# A minibinder against a TrmB family regulator

The target was a TrmB family transcriptional regulator from Halanaeroarchaeum, and the sequence used may represent one domain of the protein. The binding site spanned an N-terminal stretch rich in proline and aromatic residues, a hydrophobic patch on the adjoining helices, and the face of a long C-terminal helix that mixed nonpolar and charged side chains.

Target sequence: MEPSIRTFGYPPMSPGQLLEKVFDLSGEEERLYEWMLTQEEPIIPDDVVEFLGCSSSSAYRYIDTLENRGLIVEKAVYRSKQLRSGYVATPPEEVSDALEDWIDRRYELCQEAIENRTFANEIECNAD

The starting minibinder had 74 residues and met the target through an N-terminal loop and two helices.

Starting sequence: SNGYYGESFMELVRIYQPVLSAEPILARIQFLLDAMDADDPYYSITDAEIDEYLAMAQEALDKAAARREARRAR

Predicted structure:
């Protein structure tokens, strides 16, 4: 008994799932970004350790990944009487162009697949 | 900002959902054709069914394009 193709492959997508696809994030990195969007002050790696319950080295890696993707930016902050490198989340509206470009690329790929109609044979040959 | 995601970002999520519908349809057609080539008796698809599913995928893509155009017009 095979499910109807009409209902097949139509899962709901959350905003977080879109970010994971577009920016190639792990679930922990996506969780961190969303949490940082709620923070009014810059966060430091110690805050990440506390929020995620991860190691310090993992916190630095997660921060490095988000920064390299342009999802967070460095901003100085005073913590415990020291000037530290903190981070603030880039608002989602400021990354909208990248999201839109990604969506357009997916649209174009699907459109080309429809137009090619011979994709079954070419896909198997190209899957080498 | 007090929210996770603003309305502009949520509109992009909504635009992508129809594209998301088209991708699994195309993947399903490919799966069925591969299964038929492998002589798997459980799976089949006719030329008429392929055309129907391609029309469904095209309709989903047209919906995404219309939503994007509506967003840009504001």
């Amino acid at each position: 008994m095979e499910p109807s193709i009409r209902t097949f492959g139509y899962p709901p997508m959350s905003p977080g799932q879109l970010l994971e696809k577009v920016f190639d994030l792990s679930g922990e990195e996506e969780r961190l970004y969303e949490w940082m969007l709620t923070q009014e002050e810059p966060i430091i790696p110690d805050d990440v350790v506390e929020f995620l319950g991860c190691s310090s080295s993992s916190a630095y890696r997660y921060i490095d990944t988000l920064e390299n993707r342009g999802l967070i930016v460095e901003k100085a902050v005073y913590r415990s009487k020291q000037l530290r490198s903190g981070y603030v989340a880039t608002p989602p509206e400021e990354v909208s162009d990248a999201l839109e470009d990604w969506i357009d690329r997916r649209y174009e790929l699907c459109q080309e697949a429809i137009e090619n109609r011979t994709f079954a044979n070419e896909i198997e040959c190209n899957a080498d | 900002s007090n929210g996770y995601y603003g309305e502009s970002f949520m509109e992009l999520v909504r635009i992508y959902q129809p594209v998301l519908s088209a991708e699994p349809i195309l993947a399903r057609i490919q799966f069925l054709l591969d299964a038929m080539d492998a002589d798997d008796p459980y799976y089949s698809i006719t030329d008429a069914e392929i055309d129907e599913y391609l029309a469904m995928a095209q309709e989903a893509l047209d919906k995404a394009a219309a939503r994007r155009e509506a967003r840009r017009a504001r």

All structures and changes in binding came from a computer model's assessment of predicted interfaces, and none was measured. Each candidate carried mutations to the binder and was compared with the parent sequence, meaning the best design up to that point.

## The binder's helices and the target's long helix

The first candidate combined E23→Q and Q58→M. E23, in binder helix 1, had formed a salt bridge with target R106 and touched C110, while Q58, in helix 2, had hydrogen-bonded to target Q111 and touched I114. Predicted affinity decreased sharply. Q23 lay against target C110 and C125, and M58 kept only I114. Losing the salt bridge, the hydrogen bond or both was the likely cost.

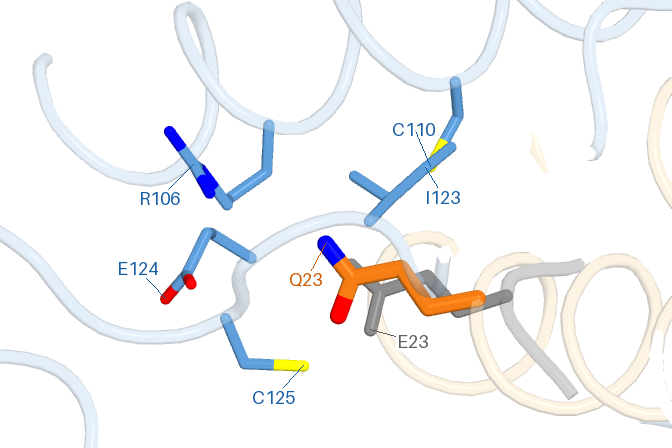
E23→Q beside target R106, C110 and C125, with the old side chain gray, the new one orange and target residues blue. These views use one predicted model apiece and draw its polar contacts as dashes; the text follows the consensus of the predictions, so the two can differ.

Y53→E replaced a helix 2 tyrosine that rested on target I5. Predicted affinity stayed about level, and the parent sequence was kept. E53 made no lasting contact, and the salt bridge from binder R28 to target E2 disappeared, suggesting that neither interaction was essential.

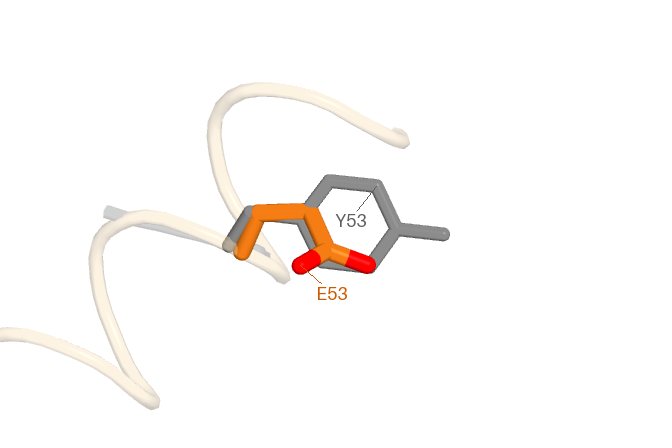
Y53→E, with the old binder laid onto the new pose and no target residue near enough to draw.

Next came Y16→F with L61→N. Y16, in helix 1, had sat among target M13, L18, W102, I103 and R106, and L61, in helix 2, had covered target Y107, C110 and Q111. The pair decreased predicted affinity. F16 touched only target E100 and I103, while N61 left C110 and hydrogen-bonded to Q111 and the Y107 backbone. The new bonds apparently did not repay the lost packing, though either mutation could have been responsible.

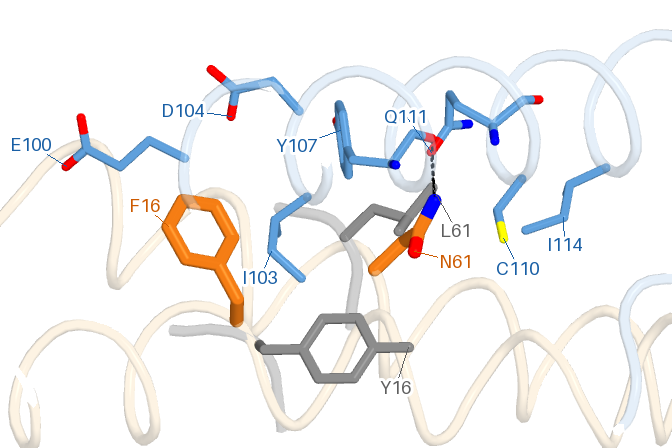
Y16→F and L61→N with target I103, Y107, C110 and Q111.

L61→Y put an aromatic ring in place of the same leucine, over target Y107, C110 and Q111. A large decrease in predicted affinity followed, and the model could not place the binder reliably. Tyrosine may have been too bulky for a spot between helices that suited a compact, nonpolar side chain.

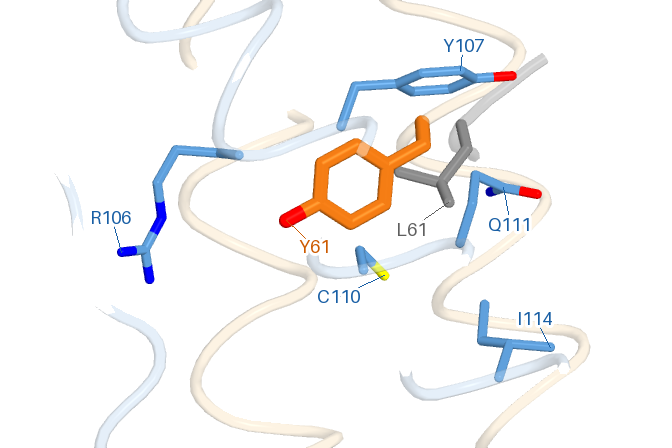
L61→Y among target R106, Y107, C110, Q111 and I114.

## The binder's N-terminal loop and first helix

Y5→L was paired with Y16→E. In the binder's loop, Y5 had contacted target P15, L19 and P92 and hydrogen-bonded to E34, while Y16 had occupied the site around target L18, W102 and I103. Predicted affinity fell steeply, and no dependable binding arrangement emerged. Leucine could not supply the hydrogen bond, and glutamate brought charge to a largely hydrophobic site, so either change might have explained the loss.

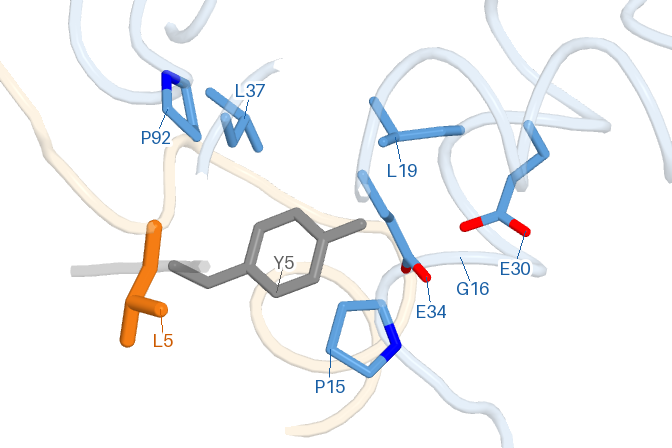
Y5→L near target P15, L19, E34 and P92, with the variant laid onto the earlier design's pose.

V13→I enlarged a helix 1 residue that touched target L18. This left predicted affinity essentially unchanged and was not retained. I13 still met L18, and small gains and losses appeared elsewhere, so the extra carbon seemed to be tolerated without adding anything useful.

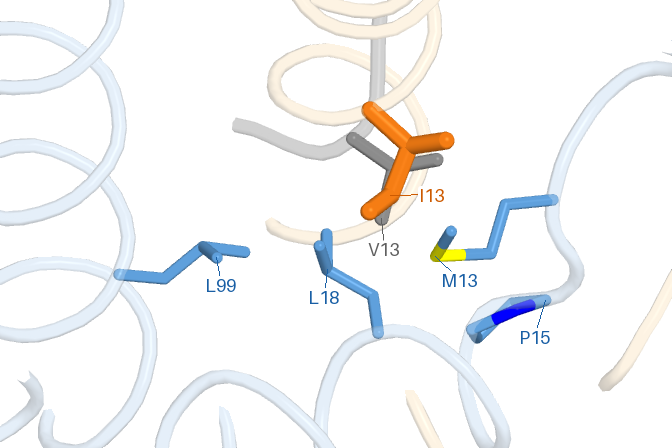
V13→I with target M13, P15, L18 and L99.

Another candidate joined L12→N and R28→F, both in helix 1. L12 had lain against target S96, L99 and E100, and R28 had touched target I5 and F8 and formed a salt bridge with E2. Predicted affinity decreased greatly. N12 lost its hold, F28 met target P3, S4, I5 and F8, and the binder shifted, pulling its Y5 away from target P15, L19 and the E34 hydrogen bond. Removing the hydrophobic leucine may have loosened that end, but the mutations were not tested separately.

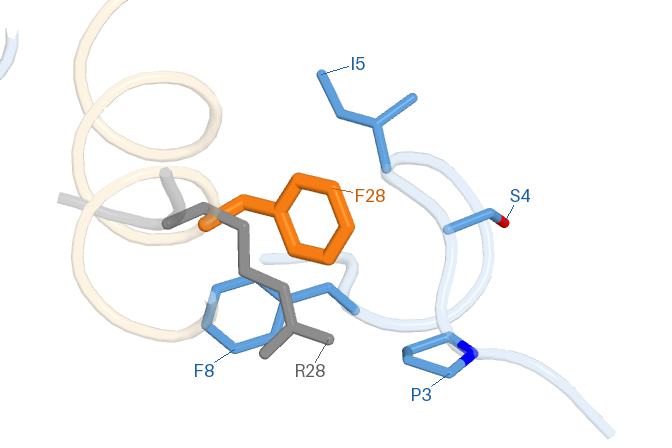
R28→F with target P3, S4, I5 and F8, the old binder laid onto the new pose.

Y4→F removed the hydroxyl from a loop residue beside target E34 and T38. There was little change in predicted affinity, so the parent sequence stood. F4 kept both contacts and added target L37, which suggested that the hydroxyl was dispensable.

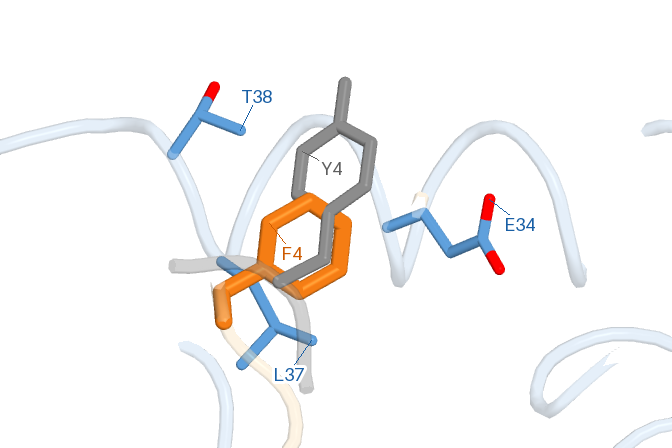
Y4→F beside target E34, L37 and T38.

## The target's N-terminal stretch and the helix 2 face

S21→R came with E49→D. S21, in helix 1, had touched target Y10, whereas E49, in helix 2, had no regular partner on the target. Predicted affinity increased, and both mutations entered the parent sequence. R21 stayed on target Y10, D49 remained unengaged, and binder L12, L20 and L54 gained target I103, Y10 and F119, respectively. Arginine's long chain could plausibly cover more of the tyrosine ring, although its contribution was not isolated.

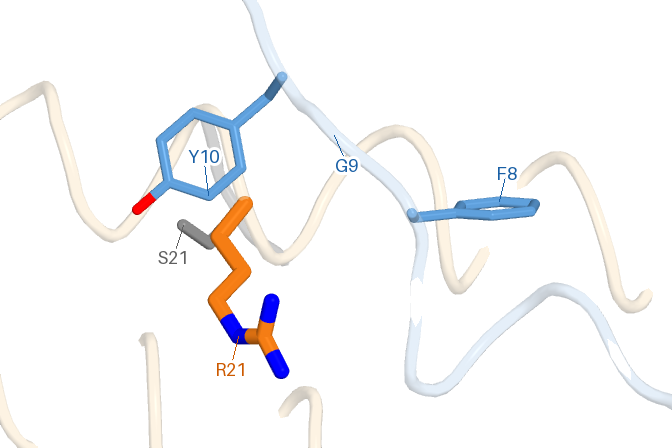
S21→R next to target F8, G9 and Y10.

Y53→L exchanged the tyrosine on target I5 for a smaller hydrophobic residue. Predicted affinity dropped heavily, and the model found no trustworthy placement for the binder. The contacts did not explain this, since glutamate had been tolerated at the same position.

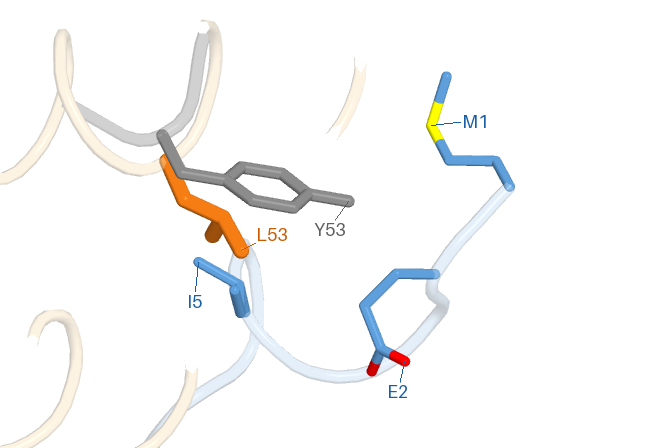
Y53→L near target M1, E2 and I5, with the variant laid onto the earlier design's pose.

G6→S and R68→M changed opposite ends of the binder. G6, in the loop, had made no persistent contact, and R68, in helix 2, had formed a salt bridge with target D104. Together they increased predicted affinity and were carried forward. S6 hydrogen-bonded to target E93, M68 settled against target D104 and Y107, and binder R21 gained a hydrogen bond to the target F8 backbone. Serine may have steadied the loop, and methionine suited an aromatic neighbor, but the credit could not be divided.

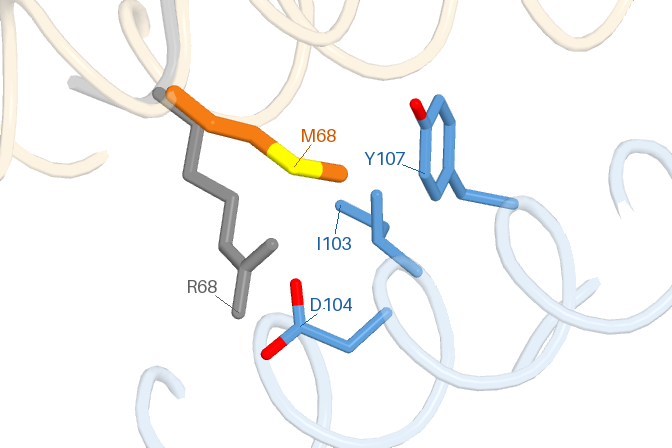
R68→M with target I103, D104 and Y107.

Y53→L was then applied to this updated parent sequence, where Y53 still touched target I5. Predicted affinity held roughly steady, and tyrosine was retained. L53 met target F8, while binder R28 traded its E2 salt bridge for hydrogen bonds to the backbone of target I5 and T7. The effect of leucine thus seemed to depend on the surrounding sequence, or on uncertainty in the modelled pose.

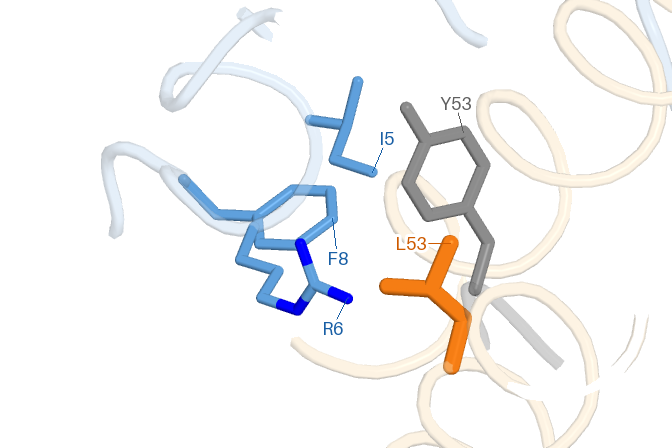
Y53→L beside target I5, R6 and F8.

I50→Y and A57→M enlarged helix 2 residues that had only grazed target R117 and I114, respectively. The result was a decrease in predicted affinity. Y50 reached target F119 and M57 lay against I114, but binder Q17, E23 and I25 lost target P12, C110 and F8. Added bulk at one or both positions may have displaced helix 1.

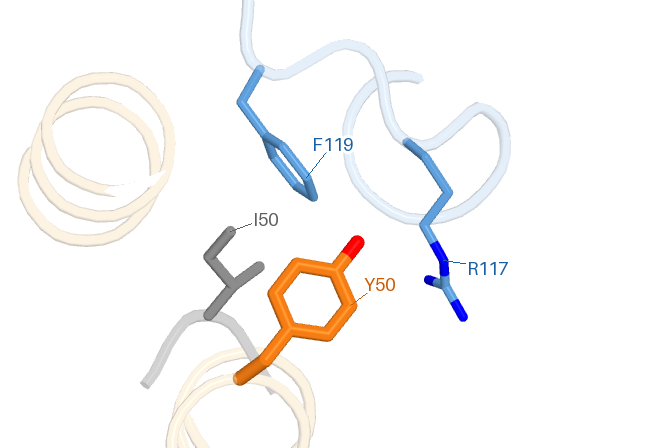
I50→Y with target R117 and F119.

## The hydrophobic patch and the proline-rich loop

F9→L altered a helix 1 residue nestled among target P15, L19, P92 and L99. Predicted affinity went down. L9 kept P15 and L19 but lost P92 and L99, which suggested that the larger ring was needed to span the patch.

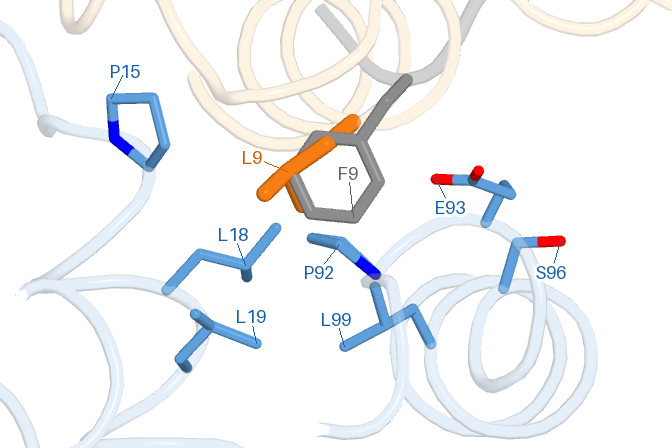
F9→L among target P15, L19, P92 and L99.

I15→M changed a helix 1 residue in marginal contact with target I103. Predicted affinity decreased. M15 made similarly faint contact and nothing changed elsewhere, so the contacts offered no explanation.

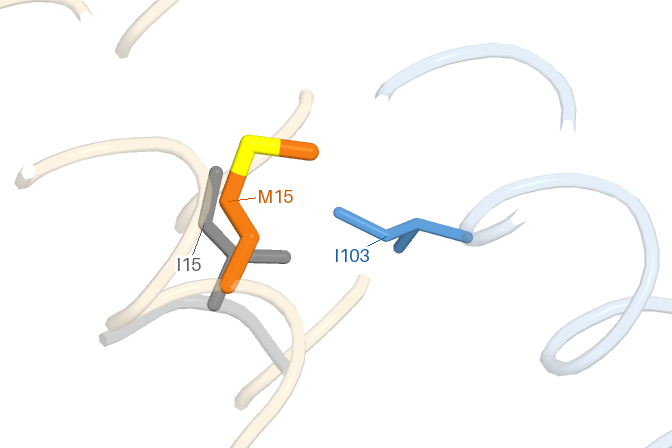
I15→M next to target I103.

P24→Q replaced a proline within helix 1 that only brushed target F8. Predicted affinity rose, and this candidate became the parent sequence. Q24 lay against target P11, binder Q17 and P18 gained target Y10, and binder V13 gained S14, although Q17 lost its P12 contact and its hydrogen bond to the M13 backbone. Glutamine's longer reach probably helped, and restoring a backbone NH may have relaxed the helix.

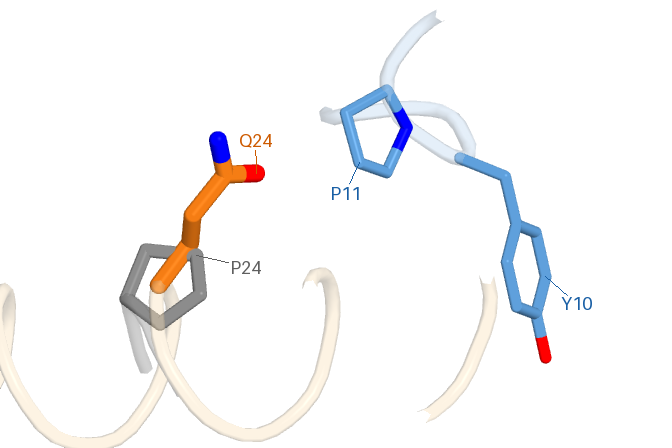
P24→Q with target Y10 and P11.

Y4→L was combined with Y53→E. Y4 had been resting on target L37 and T38, and Y53 on target I5. Predicted affinity was about the same, and neither mutation was kept. L4 touched target E34 and L37, while E53 again found no partner, consistent with both positions being peripheral.

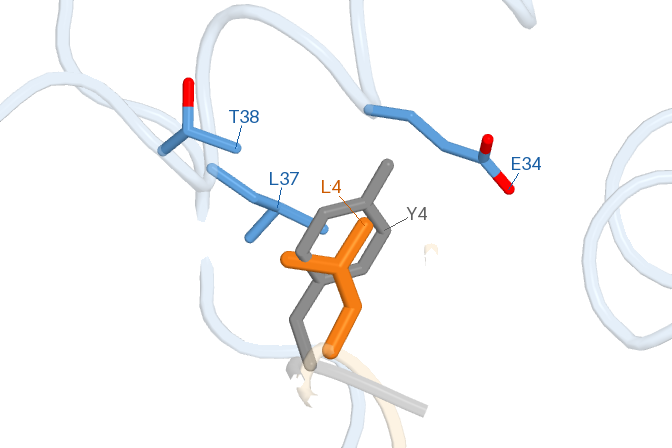
Y4→L beside target E34, L37 and T38.

## The resulting interface

The best design carried G6→S, S21→R, P24→Q, E49→D and R68→M. Its predicted affinity was far higher than that of the starting design, and its interface was modelled with confidence.

Final sequence: SNGYYSESFMELVRIYQPVLRAEQILARIQFLLDAMDADDPYYSITDADIDEYLAMAQEALDKAAARMEARRAR

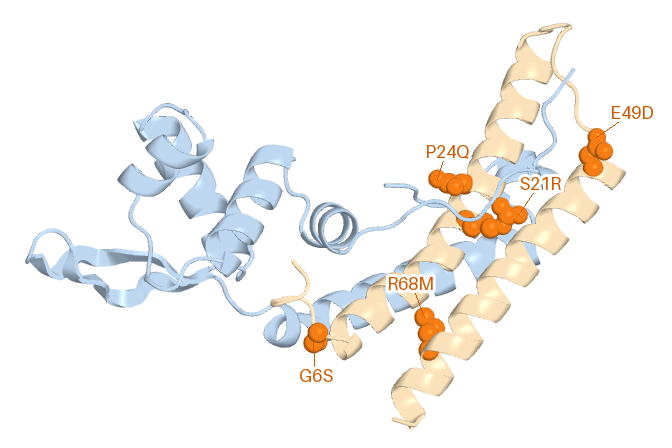
The whole final complex, with the target pale blue, the binder pale orange and side chains that differ from the start as orange spheres.

## What the target favored

The predictions favored a hydrophobic core with closely fitted side chains. Single mutations supported a large aromatic at binder position 9, bridging target P15, L19, P92 and L99, and leucine at 61, against target Y107 and C110. Isoleucine was preferred to methionine at 15. Paired mutations argued less directly for keeping binder Y5, L12 and Y16 on the hydrophobic patch, along with the E23 salt bridge to target R106 and the Q58 hydrogen bond to target Q111.

Around that core, the model preferred glutamine to proline at binder position 24, next to target P11. It also favored binder R21 along target F8 to Y10, S6 toward target E93 and M68 against target Y107, though each arrived as part of a pair. Binder positions 4 and 13 accepted other nonpolar residues without gain, and position 53 tolerated glutamate but responded inconsistently to leucine.

The changes to avoid, on these predictions, were shrinking binder F9, enlarging L61, making the hydrophobic anchors polar, and adding bulk at 50 and 57 together.